Researcher: Which surface of the target, a DUF721 domain-containing protein, does this nanobody cover?

Target: MKRIKDILNSVIEDIGIKKRVEVAEFVNFAQDFFFRNFGEEITHLFVKKKVLFVGVKSPALRTELQMKKLYLINKVNQEFGKEVIEDIRFIRGK

Starting nanobody: QVQLQESGGGLVQAGGSLRLSCAASGSISSDSGTTWYRQAPGKQREWVATMLDPNFILYASSVEGRFTLSRDNAKNTVYLQMNSLKPEDTAVYYCNLGTRHDDYWGQGTQVTVSS

Modeller: A mostly helical face, where aromatic and aliphatic side chains lie among charged ones, beside a short acidic loop. All structures and binding outcomes here are computed, not measured. Numbering is sequential along each chain, not an antibody scheme.

Researcher: Judge Asp103Ser, in the binder's CDR3: does predicted binding drop?

Modeller: No, it climbs. Asp103 sits against the target's Glu40, like charge against like. Serine hydrogen-bonds to Glu40 instead, plausibly replacing repulsion with attraction. This design becomes the baseline.

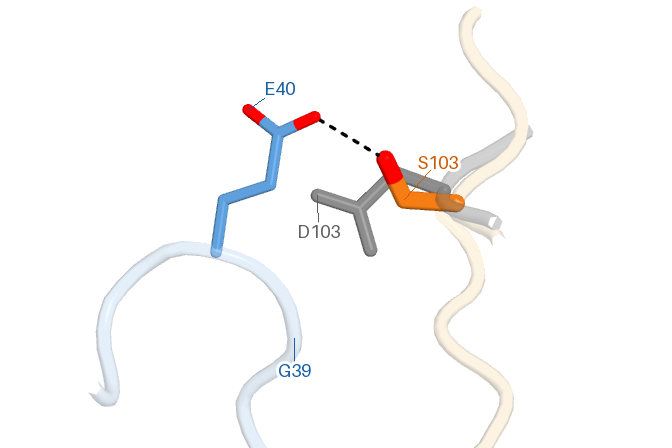
Asp103Ser beside target Gly39 and Glu40, with the old side chain gray, the new orange and target residues blue. These views use one predicted model apiece and draw its polar contacts as dashes; a bond that most other predictions lack is treated as absent in the text.

Researcher: Would Leu58Met, in CDR2, be expected to raise or lower binding?

Modeller: Lower it, most likely. Both side chains touch the target's Phe38, Leu65 and Lys68, so local contacts don't explain it. Elsewhere one hydrogen bond forms, while binder Tyr37 loses its bond to target Glu41. Leucine stays.

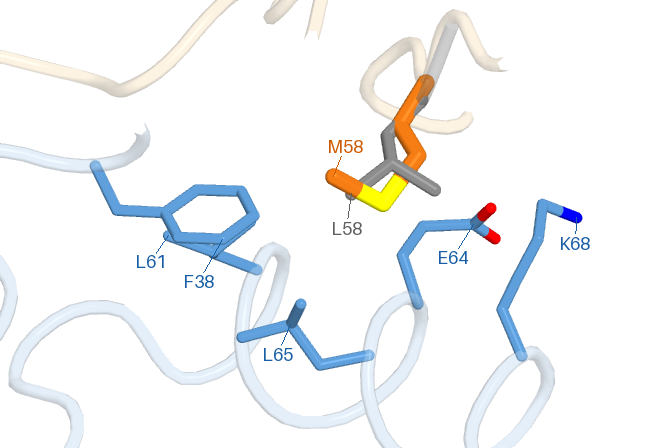
Leu58Met with target Phe38, Leu65 and Lys68.

Researcher: What happens to modelled affinity with Asp31Met and Ser32Tyr in CDR1?

Modeller: It holds steady. Neither new residue keeps a stable target contact, and the backbone hydrogen bonds from binder positions 31 and 33 to target Arg36 disappear, apparently at little cost. Neither substitution is kept.

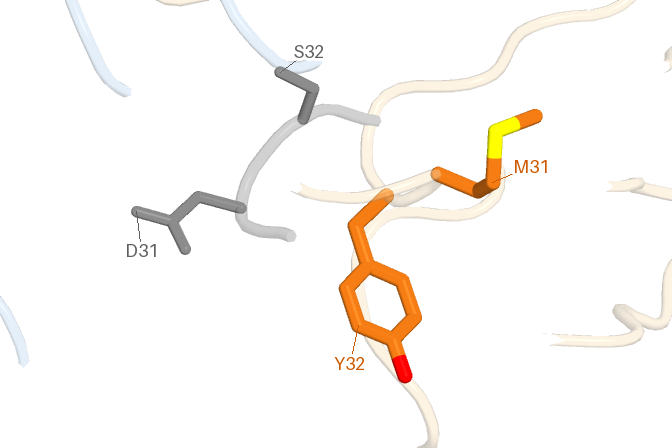
Asp31Met and Ser32Tyr, with the old binder overlaid on the new pose and no target residue close enough to draw.

Researcher: Does predicted binding drop with Gly33Ser, also in CDR1?

Modeller: Yes. Serine touches the target's Asn37 but loses glycine's backbone bond to Arg36. The previous design tolerates losing that bond, so the side chain itself may fit poorly. Glycine stays.

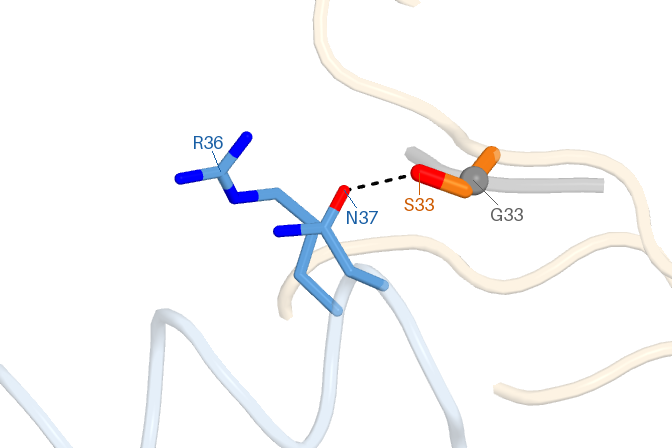
Gly33Ser with target Arg36 and Asn37.

Researcher: Should Leu52Gln with Phe56Tyr, both in CDR2, raise or lower binding?

Modeller: Lower it sharply, most likely, and the model cannot place the binder reliably. In the baseline, Leu52 lies against target Asn37 and Phe38, and Phe56 against Lys68, Tyr71 and Leu72. Added polarity may suit this greasy patch badly, though either substitution could be responsible. Both are dropped.

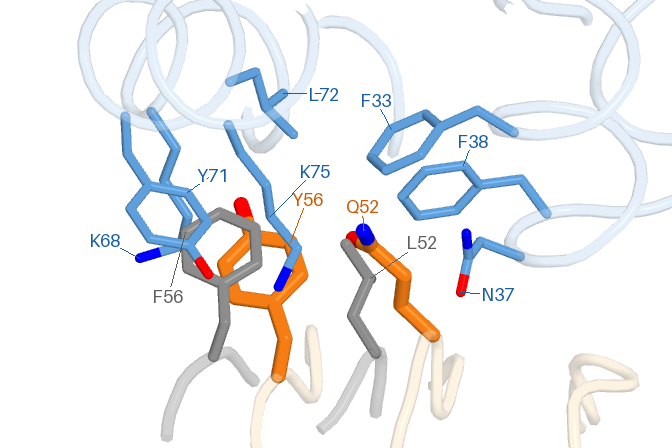
Leu52Gln and Phe56Tyr with target Asn37, Phe38, Lys68, Tyr71 and Leu72.

Researcher: What does Thr99Tyr, in CDR3, do to computed affinity?

Modeller: Affinity rises. Threonine grazes the target's Phe35 and Arg36, and tyrosine only Phe35, which explains little. Binder Trp105 now reaches target Glu40, so the benefit may be indirect. This is the new baseline.

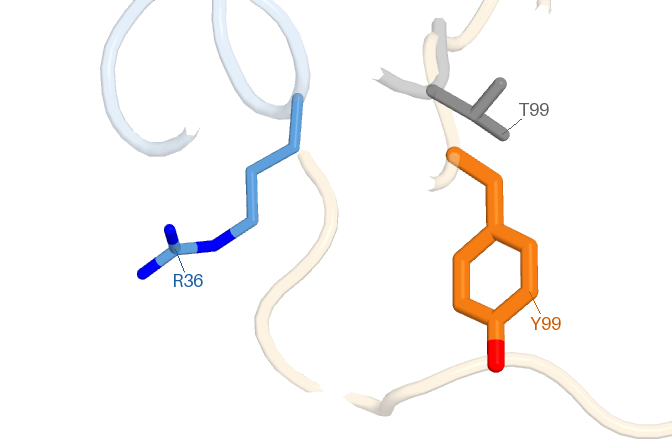
Thr99Tyr with target Arg36.

Researcher: Judge Leu52Ile with Ser103Asp: does predicted binding drop?

Modeller: Yes, steeply. Isoleucine keeps the target's Asn37 and Phe38 but loses leucine's contact with Lys75. Aspartate gives up the hydrogen bond to Glu40 and restores the like-charge pairing, already disfavored, though isoleucine may add to the loss. Neither is kept.

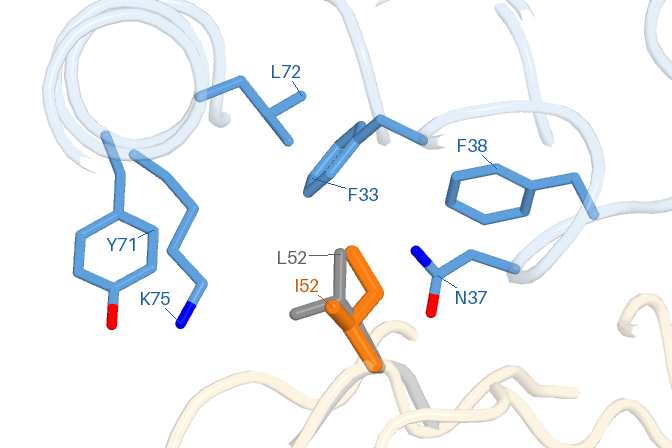
Leu52Ile with target Asn37, Phe38 and Lys75.

Researcher: Would Asp102Glu, in CDR3, be expected to raise or lower binding?

Modeller: Neither; it likely leaves binding unchanged. Both acids only brush the target's Phe35, so the extra length seems to offer nothing. The baseline stands.

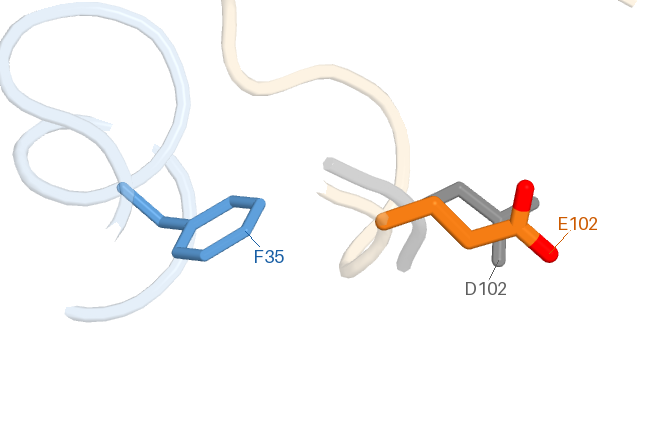
Asp102Glu with target Phe35.

Researcher: What happens to modelled affinity with Leu58Asp?

Modeller: It falls a long way, and no dependable pose emerges. Leucine rests against the target's Glu64, Leu65 and Lys68. A carboxylate there would probably be partly buried near another acid, which is costly. It is discarded.

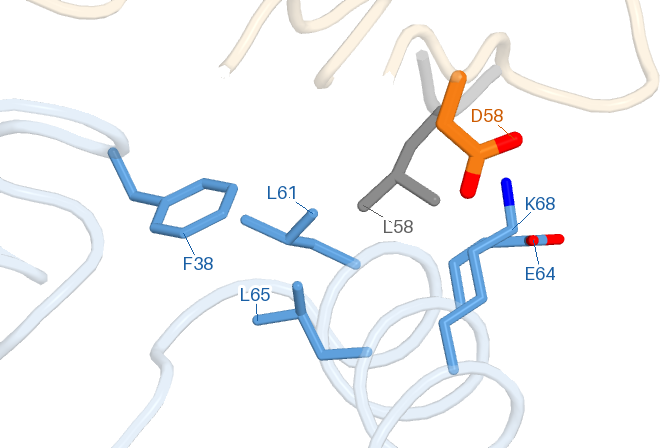
Leu58Asp with target Glu64, Leu65 and Lys68.

Researcher: Does predicted binding drop with Thr50Val and Phe56Ile in CDR2?

Modeller: Yes, heavily. Valine keeps the target's Phe38 and adds Asn37, but isoleucine holds only Tyr71, losing Lys68 and Leu72. Hydrogen bonds to Glu40 and Glu41 also vanish. The ring's breadth probably matters, although the pair prevents separate blame. Both are dropped.

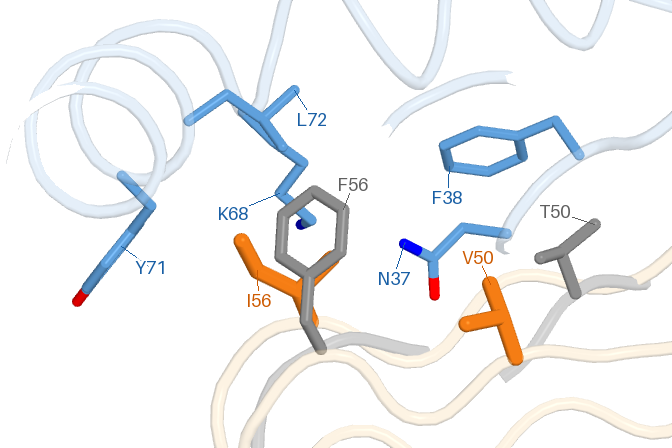
Thr50Val and Phe56Ile with target Asn37, Phe38, Lys68, Tyr71 and Leu72.

Researcher: Should Arg100Tyr, in CDR3, raise or lower binding?

Modeller: Lower it, most likely. Arginine skims the target's Phe35, and tyrosine skims Arg36. The binder shifts, gaining contacts with Asn37 and Phe38 but losing hydrogen bonds to Arg36 and Glu41, apparently a poor trade here. Arginine stays.

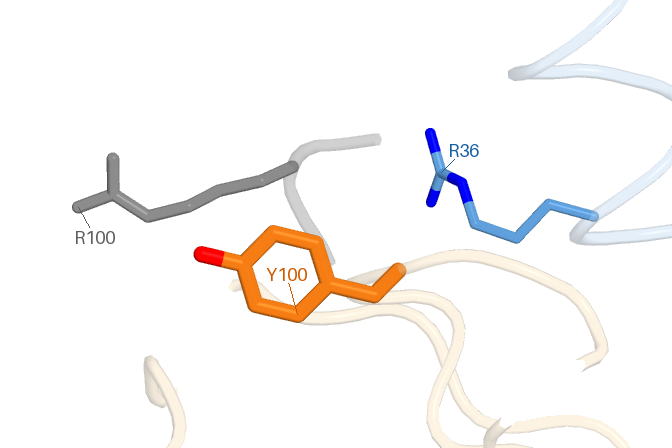
Arg100Tyr with target Arg36, the old binder overlaid on the new pose.

Researcher: How does computed affinity respond to Ser32Thr with Ser103Ala?

Modeller: It falls. Threonine, like serine, hardly reaches the target's Arg36 and Asn37. Alanine has no hydroxyl to bond with Glu40, the likelier cause, though it isn't isolated. Neither is kept.

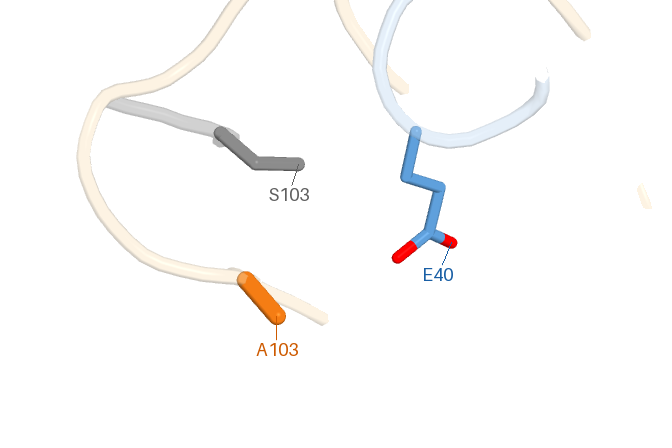
Ser103Ala with target Glu40, the old binder overlaid on the new pose.

Researcher: Judge Ser103Lys: does predicted binding drop?

Modeller: Yes. Despite its opposite charge, lysine forms no lasting contact with the target's Glu40, and serine's hydrogen bond is gone. A short donor seems to fit better, so serine stays.

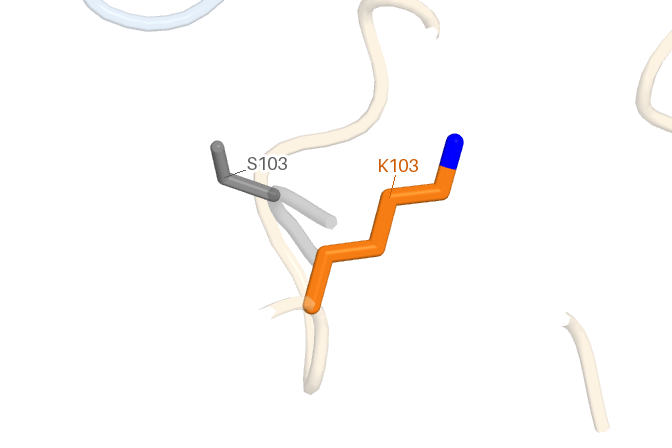
Ser103Lys, with the old binder overlaid on the new pose and no target residue close enough to draw.

Researcher: Would Phe56Gln with Tyr99Arg be expected to raise or lower binding?

Modeller: Lower it greatly, most likely, with the pose left uncertain. Binder Tyr99 has little direct contact to lose, whereas Phe56 covers target Lys68, Tyr71 and Leu72. That ring is the stronger suspect, but Tyr99 is itself an earlier gain. Both aromatics stay.

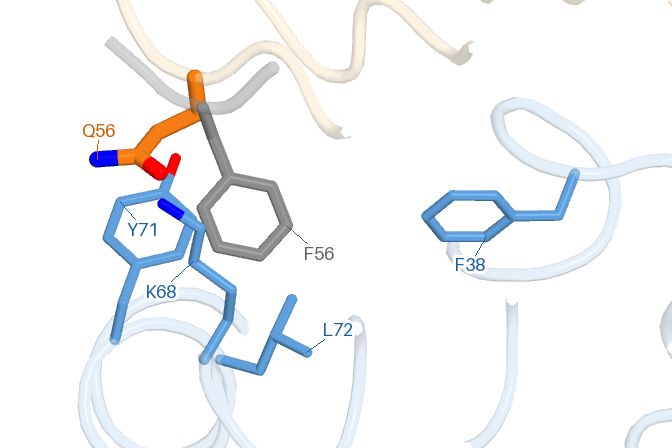
Phe56Gln with target Lys68, Tyr71 and Leu72.

Researcher: What happens to modelled affinity with Asp53Ser and Asn55Ser in CDR2?

Modeller: It plunges. Asp53 hydrogen-bonds to the target's Tyr71 and forms a salt bridge with Lys75, while Asn55 leans on Tyr71. The serines, uncharged and perhaps too short, keep none of this. Both are discarded.

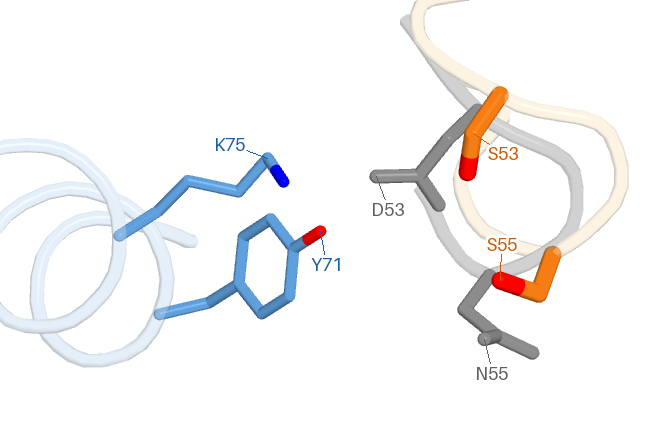
Asp53Ser and Asn55Ser with target Tyr71 and Lys75.

Researcher: Does predicted binding drop with Ile57Thr in CDR2 and Asn96Met in CDR3?

Modeller: Yes. Position 57 loses a faint touch on the target's Lys68, and position 96 moves from grazing Gly39 and Glu40 to packing against Phe38. New bonds to the target backbone seemingly fail to repay those lost to Glu40 and Glu41. The baseline stands.

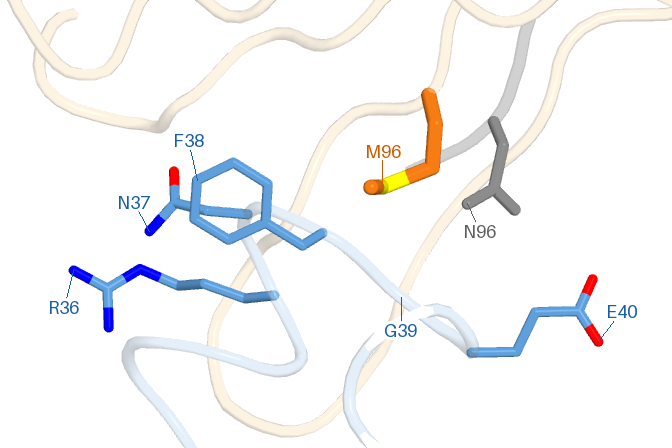
Asn96Met with target Phe38, Gly39 and Glu40.

Researcher: Should Leu58Thr raise or lower binding?

Modeller: Raise it, most likely. Threonine exchanges the target's Glu64, Leu65 and Lys68 for Phe38, and the binder repositions. Hydrogen bonds to Arg36 and Glu41 give way to ones from binder Thr35 to Asn37 and from the Asp31 backbone to Lys75. A small, uncharged side chain may permit this seating, which becomes the baseline.

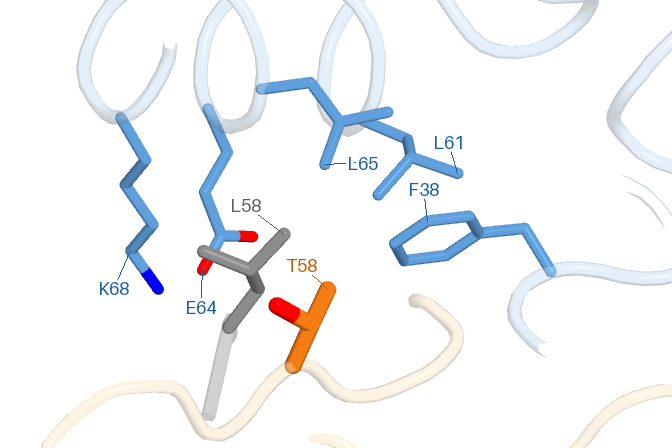
Leu58Thr with target Phe38, Glu64, Leu65 and Lys68.

Researcher: What do Asp53Met and Thr58Tyr do to computed affinity?

Modeller: It falls sharply. Methionine still touches the target's Tyr71 but loses aspartate's hydrogen bond, and tyrosine leaves Phe38 for Leu61 and Glu64. The missing bond, the added bulk or both could be responsible. Neither is kept.

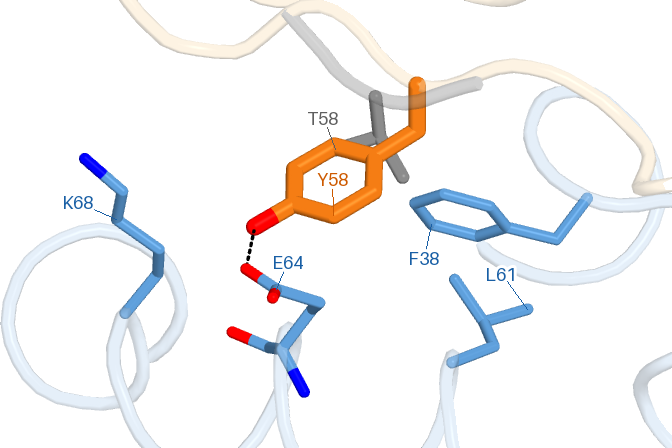
Thr58Tyr with target Phe38, Leu61 and Glu64.

Researcher: Judge Thr35Val in CDR1 with His101Phe in CDR3: does predicted binding drop?

Modeller: No, it climbs. Valine stays against the target's Asn37 without threonine's hydrogen bond, phenylalanine takes over histidine's contact with Phe29, and binder Leu52 picks up Phe33. Better nonpolar packing is plausible, but the credit cannot be divided. Both are kept.

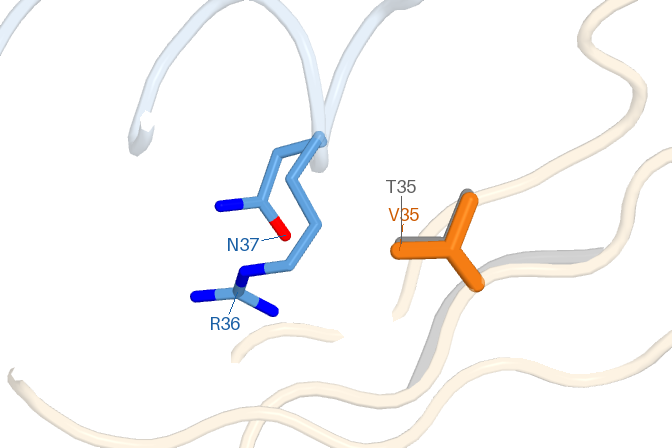
Thr35Val with target Arg36 and Asn37.

Researcher: Which design is best overall?

Modeller: That one, combining Thr35Val, Leu58Thr, Thr99Tyr, His101Phe and Asp103Ser. It is predicted to bind far better than the start, with a confidently modelled interface.

Final nanobody: QVQLQESGGGLVQAGGSLRLSCAASGSISSDSGTVWYRQAPGKQREWVATMLDPNFITYASSVEGRFTLSRDNAKNTVYLQMNSLKPEDTAVYYCNLGYRFDSYWGQGTQVTVSS

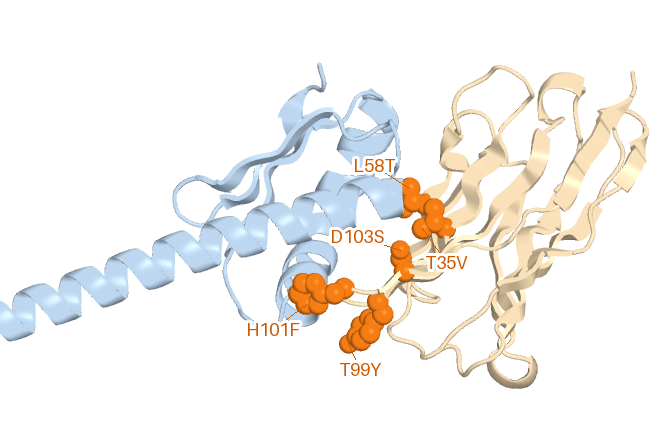
The final complex, with the target pale blue, the binder pale orange and side chains differing from the start as orange spheres.

Researcher: So what does this target want from a binder?

Modeller: The predictions favor a nonpolar CDR2 core with polar support. Binder Phe56 spreads across target Phe38, Lys68, Tyr71 and Leu72, Leu52 meets Phe33 and Tyr71, and Asp53 hydrogen-bonds to Tyr71. Every design altering those three fares much worse, though always with a second substitution present. Position 58 does best with small, neutral threonine against Phe38.

Around that core, binder Tyr37, Trp47 and Thr50 hydrogen-bond to the target backbone between Phe35 and Glu40, and Val35 rests on Asn37. In CDR3, Tyr99 and Arg100 end up against target Glu79, and Phe101 against Phe29. Serine is favored at 103, although its bond to Glu40 belongs to the earlier pose.

The predictions argue against acids at binder positions 58 and 103, long side chains at either, and replacing Gly33 with serine or Arg100 with tyrosine.